Mutating a nanobody against pyridoxamine 5'-phosphate oxidase

Our target is pyridoxamine 5'-phosphate oxidase from Chloroflexota: MTDKMPRDYKNQPPTALQRLPENTRDDTWIKDLLHRGQIARIASRFDLQLFINTSTFYFAESEKRIIFHSNIAGRVRANIEKHPEVCVEVSEFGKLLPSNVALEFSLQYRSVLVFGQAYLIEDENEKREMLHKLIAKYFGDMHIEKDYRPATDKELKRTSVYEITIESWSGKENWKDITDQSDEWTALDPKWFDFYRAKKFGE

Our starting nanobody, numbered sequentially like the target, is: EVQLVESGGGLVQPGGSLTLSCAASGFTFSIFRMAWYRQAPGKKRELVAFIHDNGGKYYMDSVKGRFTISRDNAKNSVYLQMNSLRAEDTAVYYCAAQGKSPSGMSWGQGTLVTVSS

Here is the predicted structure of the unmutated complex.
Amino acid sequence: MTDKMPRDYKNQPPTALQRLPENTRDDTWIKDLLHRGQIARIASRFDLQLFINTSTFYFAESEKRIIFHSNIAGRVRANIEKHPEVCVEVSEFGKLLPSNVALEFSLQYRSVLVFGQAYLIEDENEKREMLHKLIAKYFGDMHIEKDYRPATDKELKRTSVYEITIESWSGKENWKDITDQSDEWTALDPKWFDFYRAKKFGE
Amino acid sequence: EVQLVESGGGLVQPGGSLTLSCAASGFTFSIFRMAWYRQAPGKKRELVAFIHDNGGKYYMDSVKGRFTISRDNAKNSVYLQMNSLRAEDTAVYYCAAQGKSPSGMSWGQGTLVTVSS
């Protein structure tokens, strides 16, 4: 591939074909990761100032939106009131992949980017229902009214519940068992494959 | 000027069906979230269903499986198919349009649905 001309990112959608298309994933795969993903990183802005917040989230598939909540006086609210366009990242990581050459070290990953627009949910019943679904995603073994009480009207006024209406998304995965090795260097000692297959990063 | 005109309300027996329609004008219909709200006498107006411009749909719990919202962007119209109607569905039904602005809710005049034997 010749690189004489730069890519035209001005006129490409953010979900344009990735450089390594074999790592891209279809809608079914993306939905699965959004349903089981634990943490979203939500990019927003105020004019030129970028911000990323880490949040729990709920993927409302039939509604084609992502739900999250935030402090009512927080930066996220100010940002999306000015510029509703957001980008959401959800990912998970697997095993470290060692190699006998530095450039080929890698790790297993799965990642989704979601592009859409964030809006405050203003209807009280909708807000209460979405907050409950968000709680139930992480604490679904507990029962509302039995194990904990629902939010009061006063408590609901102290938090903002947002929807991100989904416009587009892309998925990306590198989940191979072994990364590339060079034939021009001493083969990696097999103990390192065994070690990193058993290792959980950060433990 | 945003205009929303509901039609299709009427008197129906329990278990019956009605289709509500809302004709829209004065805005770019295809990029708006369209919704149906209802208000029974002495009660607050409540969200019944919405359909986003991306095709995503929401229903309140009491109408799931009985009501279907749809839109036709070529006709600038949104519909609510109401099946298995119950007495508690009796209300004035309002079409609503919400743009990308948080404060941009527009309302129709409403159409009465009465479910009575």

Every structure and every effect on binding here comes from computational prediction, with nothing measured.

We begin with Phe50Tyr, Gly56Arg, Tyr58Asn and Lys100Met in the nanobody. Phe50 rests on target Arg65, and Gly56 grazes target Ser62 through Lys64. Tyr58 lies against target Glu63 and hydrogen-bonds to Glu129, while Lys100 leans on target Gln117 and Tyr119. Together the mutations are predicted to impair binding severely. No reliable complex emerges and we cannot assign blame, so the starting design remains our best so far, the incumbent.

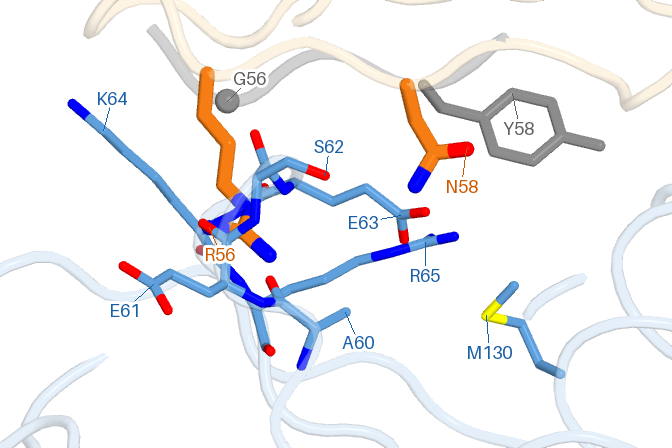
Tyr58Asn and Gly56Arg are laid onto the earlier pose near target Ser62 through Arg65, with old side chains gray, new ones orange and target residues blue. In every panel, a dashed line is a polar contact in that particular model; only those that persist from model to model count as bonds in the text.

Now take Gly55Arg, in CDR2, where the glycine just brushes target Lys64. Predicted binding is greatly impaired, and the nanobody has no convincing placement. Perhaps the loop needs glycine's backbone freedom, or a bulky cation sits badly beside that lysine.

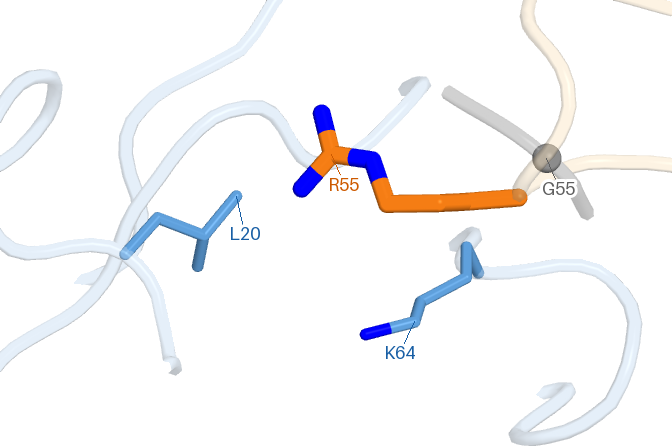
Gly55Arg is shown with target Leu20 and Lys64.

The next variant combines Lys57Ile in CDR2 with Gln98Arg, Lys100Pro and Ser103Asn in CDR3. Lys57 pairs backbone to backbone with target Ser62, Lys100 lies on target Gln117 and Tyr119, and the other two have no lasting contact. This set is predicted to improve binding greatly, and all four mutations pass into the new incumbent.

Arg98 now forms a salt bridge with target Glu163, hydrogen-bonds to Thr165 and presses against Tyr119. Ile57 keeps the backbone bond, Pro100 gives up the lysine's packing, and Asn103 skims target Glu81. Elsewhere the framework gains hydrogen bonds to target Asp123 and Asn125, while nanobody Arg33 loses target Glu126 and nanobody His52 loses its bond to Glu163. A long cation reaching an acid is an appealing explanation, but no variant isolates it.

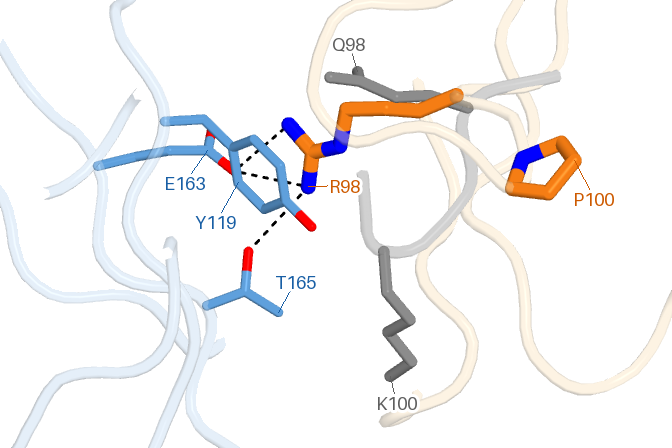
Lys100Pro and Gln98Arg appear near target Tyr119, Glu163 and Thr165, with the old nanobody laid onto the new pose.

Consider Ser101Gly, at a CDR3 serine with no stable hold on the target. The mutation is predicted to improve binding, and we carry it forward in the incumbent. The backbone of Gly101 hydrogen-bonds to target Gln117 and Tyr119. Shedding the side chain probably lets the loop bend closer to that strand.

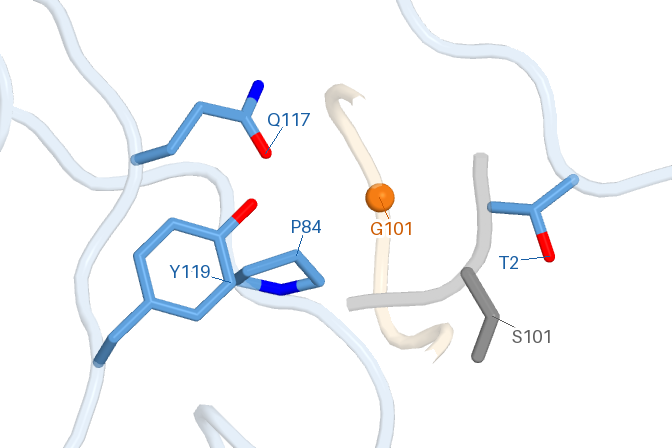
Ser101Gly appears near target Pro84, Gln117 and Tyr119, with the old nanobody laid onto the new pose.

Next door, Pro100Gln replaces a proline that now lightly touches target Gln117 and Tyr119. Binding is predicted to be impaired. Gln100 finds no steady partner, Gly101 loses its backbone bonds, and nanobody Pro102 leaves target Pro84. A new salt bridge from nanobody Lys64 to target Glu129 does not compensate. Proline's rigid ring may be holding its neighbors in position.

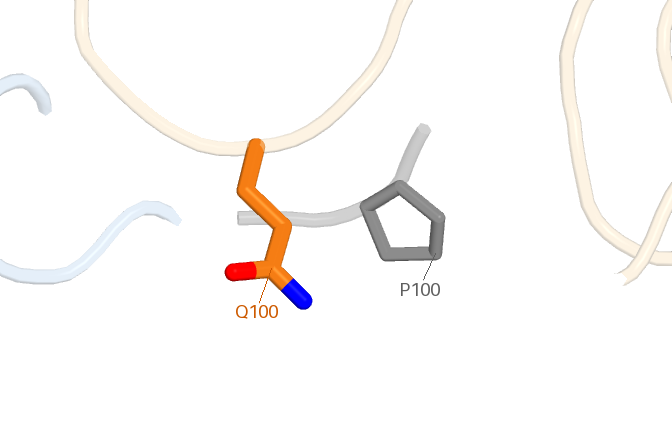
Pro100Gln is shown with the old nanobody laid onto the new pose and no target residue close enough to draw.

What about Ile31Arg, Pro100Gln, Gly101Ile and Pro102Met together? Ile31 has no regular contact, Pro100 brushes target Gln117 and Tyr119, Gly101 bonds to both, and Pro102 sits on target Pro84. The prediction is impaired binding. Arg31 and Ile101 engage nothing steadily, and Gln100 and Met102 make only glancing contacts. Larger side chains seem a poor trade for the loop's close fit, though Pro100Gln alone already carries a cost.

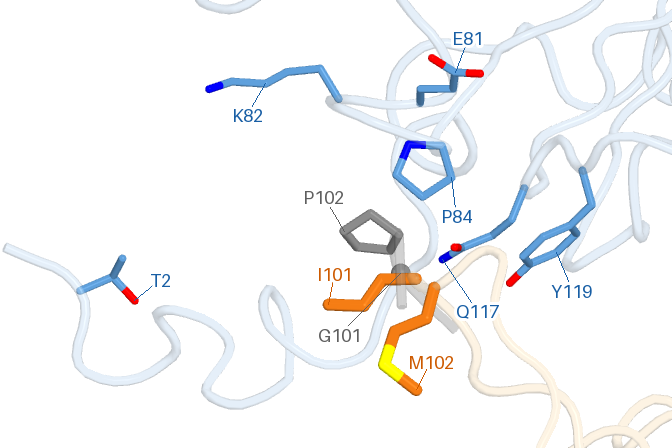
Pro102Met and Gly101Ile are shown with target Pro84, Gln117 and Tyr119.

Pro100Ser puts a small polar residue where the proline skims target Gln117 and Tyr119. This is predicted to impair binding. Serine keeps those light touches, yet the Gly101 bonds and the Pro102 packing disappear, just as with glutamine. That points to backbone shape as the proline's likely contribution.

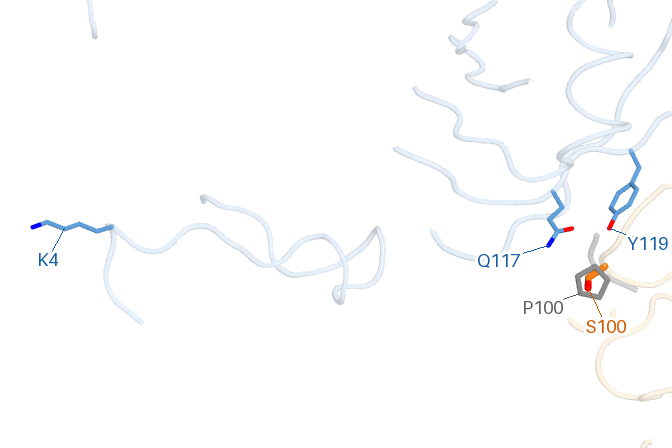
Pro100Ser is shown with target Lys4, Gln117 and Tyr119.

Back in CDR2, we try Tyr58Asn alone. The tyrosine rests against target Glu63 and hydrogen-bonds to Glu129. Its replacement is predicted to impair binding sharply, leaving no trustworthy complex. Asparagine is probably too short to do both jobs, which may also have hurt our first variant.

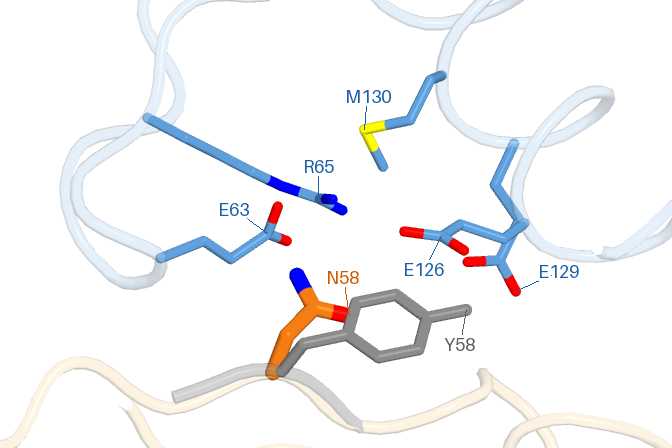
Tyr58Asn is laid onto the earlier pose near target Glu63, Glu126 and Glu129.

With Asn54Tyr we change a CDR2 residue that nestles against target Lys64 and hydrogen-bonds to the target backbone at Lys64 and Ile166. Here the computed binding is heavily impaired, and we have no dependable structure to inspect. A compact amide suits close bonding to a backbone, and a large ring presumably cannot reproduce that geometry.

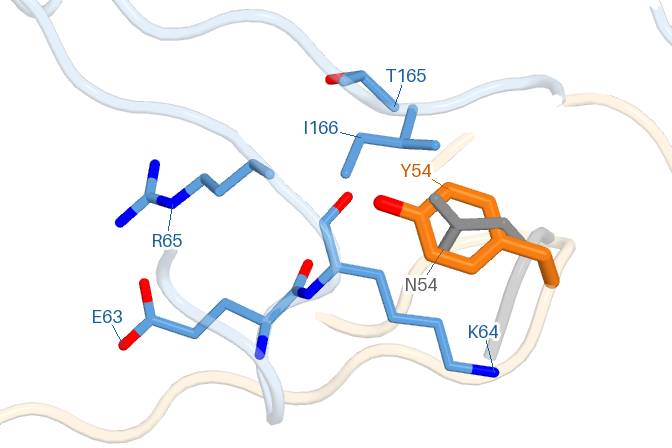
Asn54Tyr is laid onto the earlier pose near target Lys64, Thr165 and Ile166.

Another variant brings Phe50Glu, Gly99Lys, Gly101Asn and Pro102Leu. Framework Phe50 lies against target Arg65, both glycines bond through their backbones to target Tyr119, Gly101 also reaches Gln117, and Pro102 meets target Pro84. The combination is predicted to impair binding greatly, with no credible docking. Glutamate might in principle pair with that arginine, but it removes an aromatic surface while CDR3 also changes, and we cannot separate the effects.

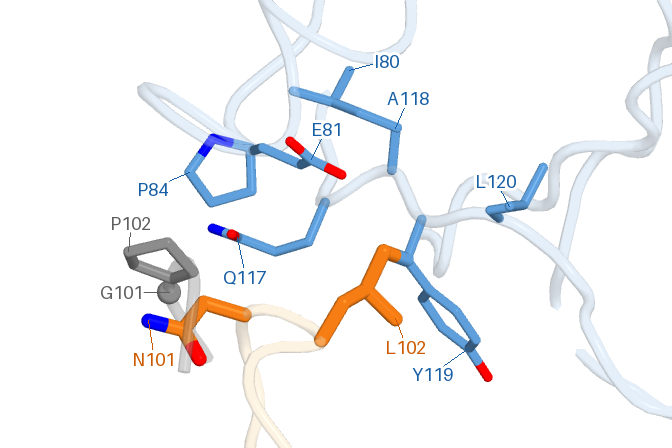
Gly101Asn and Pro102Leu are shown with target Pro84, Gln117 and Tyr119.

Now look at Ile31Val, Arg33Leu, Gly56Tyr and Gly101Tyr. In CDR1, Ile31 has no steady partner and Arg33 forms a salt bridge with target Glu163. Gly56 grazes target Ser62 through Lys64, and Gly101 bonds to target Gln117 and Tyr119. Modelled binding is severely impaired, and the placement becomes uncertain. Either the lost charge or crowding at the former glycines could be responsible.

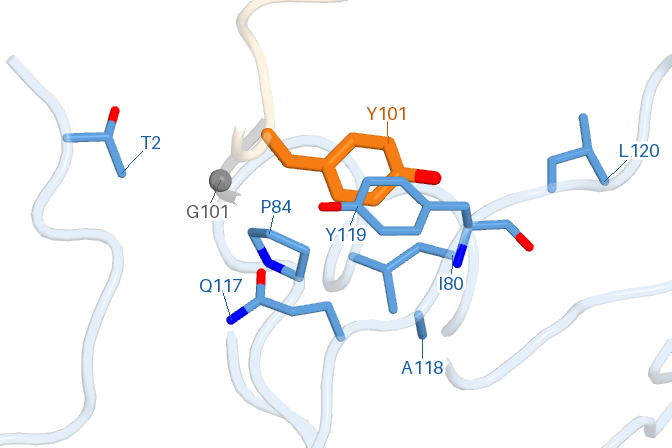
Gly101Tyr is laid onto the earlier pose near target Pro84, Gln117 and Tyr119.

We turn to Tyr58His, Gly99Pro, Pro100Ser and Gly101Asn. Tyr58 contacts target Glu63 and Glu129, while the CDR3 stretch runs along target Gln117 and Tyr119. These mutations are predicted to impair binding strongly. His58 hydrogen-bonds to both glutamates, and nanobody Met60 gains packing against target Asn125 and Glu126, but positions 99 through 101 lose their grip. Suspicion therefore falls on CDR3, although histidine is never tested alone.

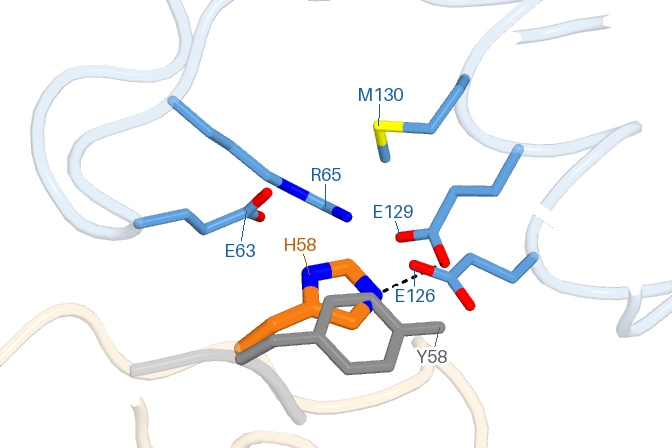
Tyr58His is shown with target Glu63, Arg65 and Glu129.

Then come His52Pro, Tyr58Thr, Arg98Tyr and Pro100Gly. His52 rests on target Thr165, Tyr58 spans target Glu63 and Glu129, Arg98 engages target Tyr119 and Glu163, and Pro100 skims target Gln117 and Tyr119. Predicted binding is drastically impaired, with no reliable arrangement of the chains. The variant removes a salt-bridging charge and alters backbone freedom in two loops, so several causes are plausible.

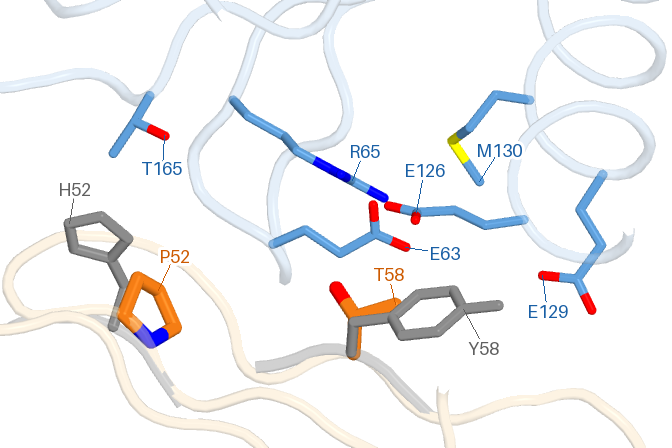
Tyr58Thr and His52Pro are laid onto the earlier pose near target Glu63, Glu129 and Thr165.

Ile31Asp places an acid at a CDR1 position without persistent target contact. It is predicted to leave binding about unchanged, and the incumbent keeps isoleucine. Asp31 finds no partner either, which probably explains the tolerance, although nanobody Asn54 loses a hydrogen bond to the backbone of target Lys64.

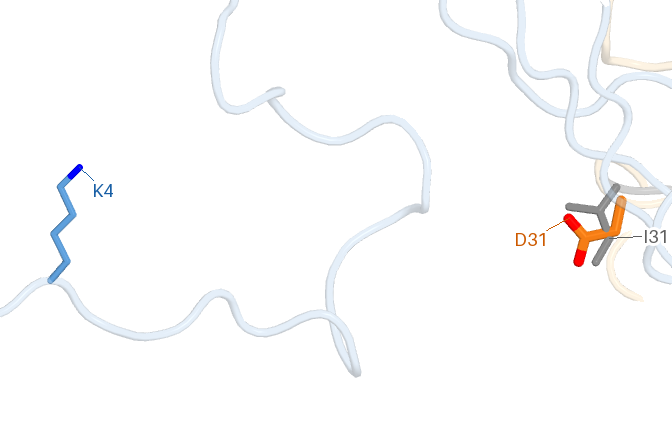
Ile31Asp is shown with target Lys4.

Pro100Glu puts an acid where the proline lightly meets target Gln117 and Tyr119. We get a prediction of greatly impaired binding and no believable complex. Losing the ring may again unsettle the loop, but we have no contacts to explain why glutamate fares worse than glutamine or serine.

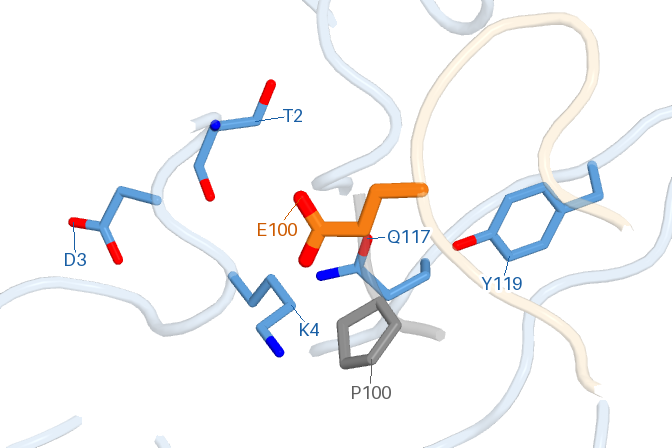
Pro100Glu is laid onto the earlier pose near target Asp3, Lys4, Gln117 and Tyr119.

Ile57Arg changes the residue whose backbone pairs with that of target Ser62. It is predicted to impair binding severely. That pairing survives, and nanobody Lys64 gains a salt bridge to target Glu129, but Gly101 loses its bond to target Tyr119. The nanobody may shift slightly, though the local contacts do not explain so large an effect.

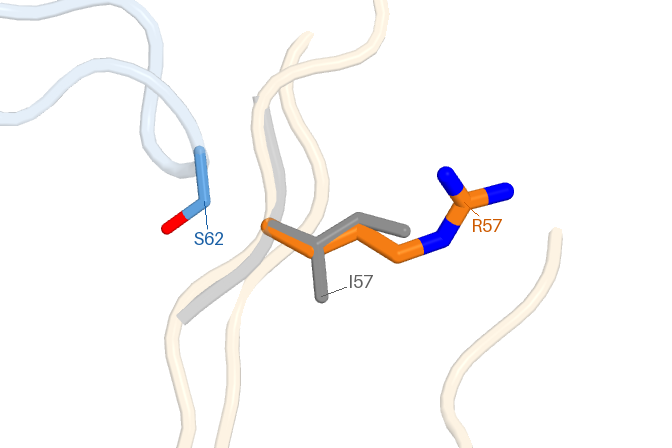
Ile57Arg is shown with target Ser62.

So the best design overall carries Lys57Ile, Gln98Arg, Lys100Pro, Ser101Gly and Ser103Asn. Its interface is modelled with confidence, and it is predicted to bind far better than the start.

Its sequence is: EVQLVESGGGLVQPGGSLTLSCAASGFTFSIFRMAWYRQAPGKKRELVAFIHDNGGIYYMDSVKGRFTISRDNAKNSVYLQMNSLRAEDTAVYYCAARGPGPNGMSWGQGTLVTVSS

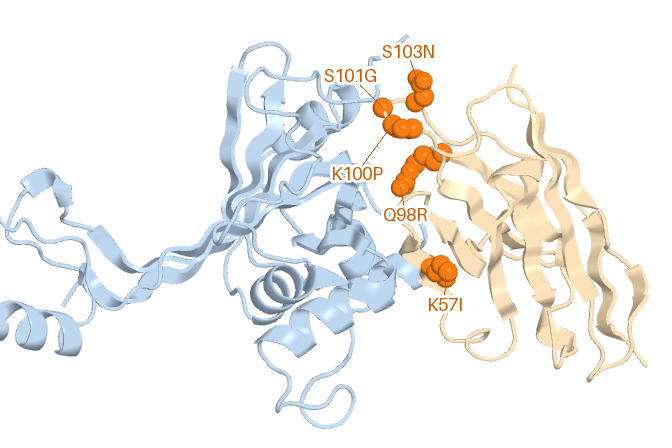
The whole final complex shows the target in pale blue and the nanobody in pale orange, with side chains that differ from the start as orange spheres.

What, then, does this target want? In CDR3, the predictions favor a backbone lying close to target Gln117 and Tyr119, with glycine at 101 and proline at 100, both supported by single mutations. Gly99 bonds to the same strand, and Pro102 rests on target Pro84. The favored design also offers arginines at 33 and 98 to target Glu163, Phe50 to target Arg65 and His52 to target Thr165, though these residues change only in combinations.

In CDR2, the predictions favor a compact asparagine at 54 for the target backbone, glycine at 55, isoleucine over arginine at 57, and at 58 a hydrogen-bonding ring that reaches target Glu63 and Glu129. Position 31 tolerates an acid without gain. The predictions argue against adding bulk at the interface glycines or Asn54, against giving up Pro100, and against assuming that a residue with little contact is free to change.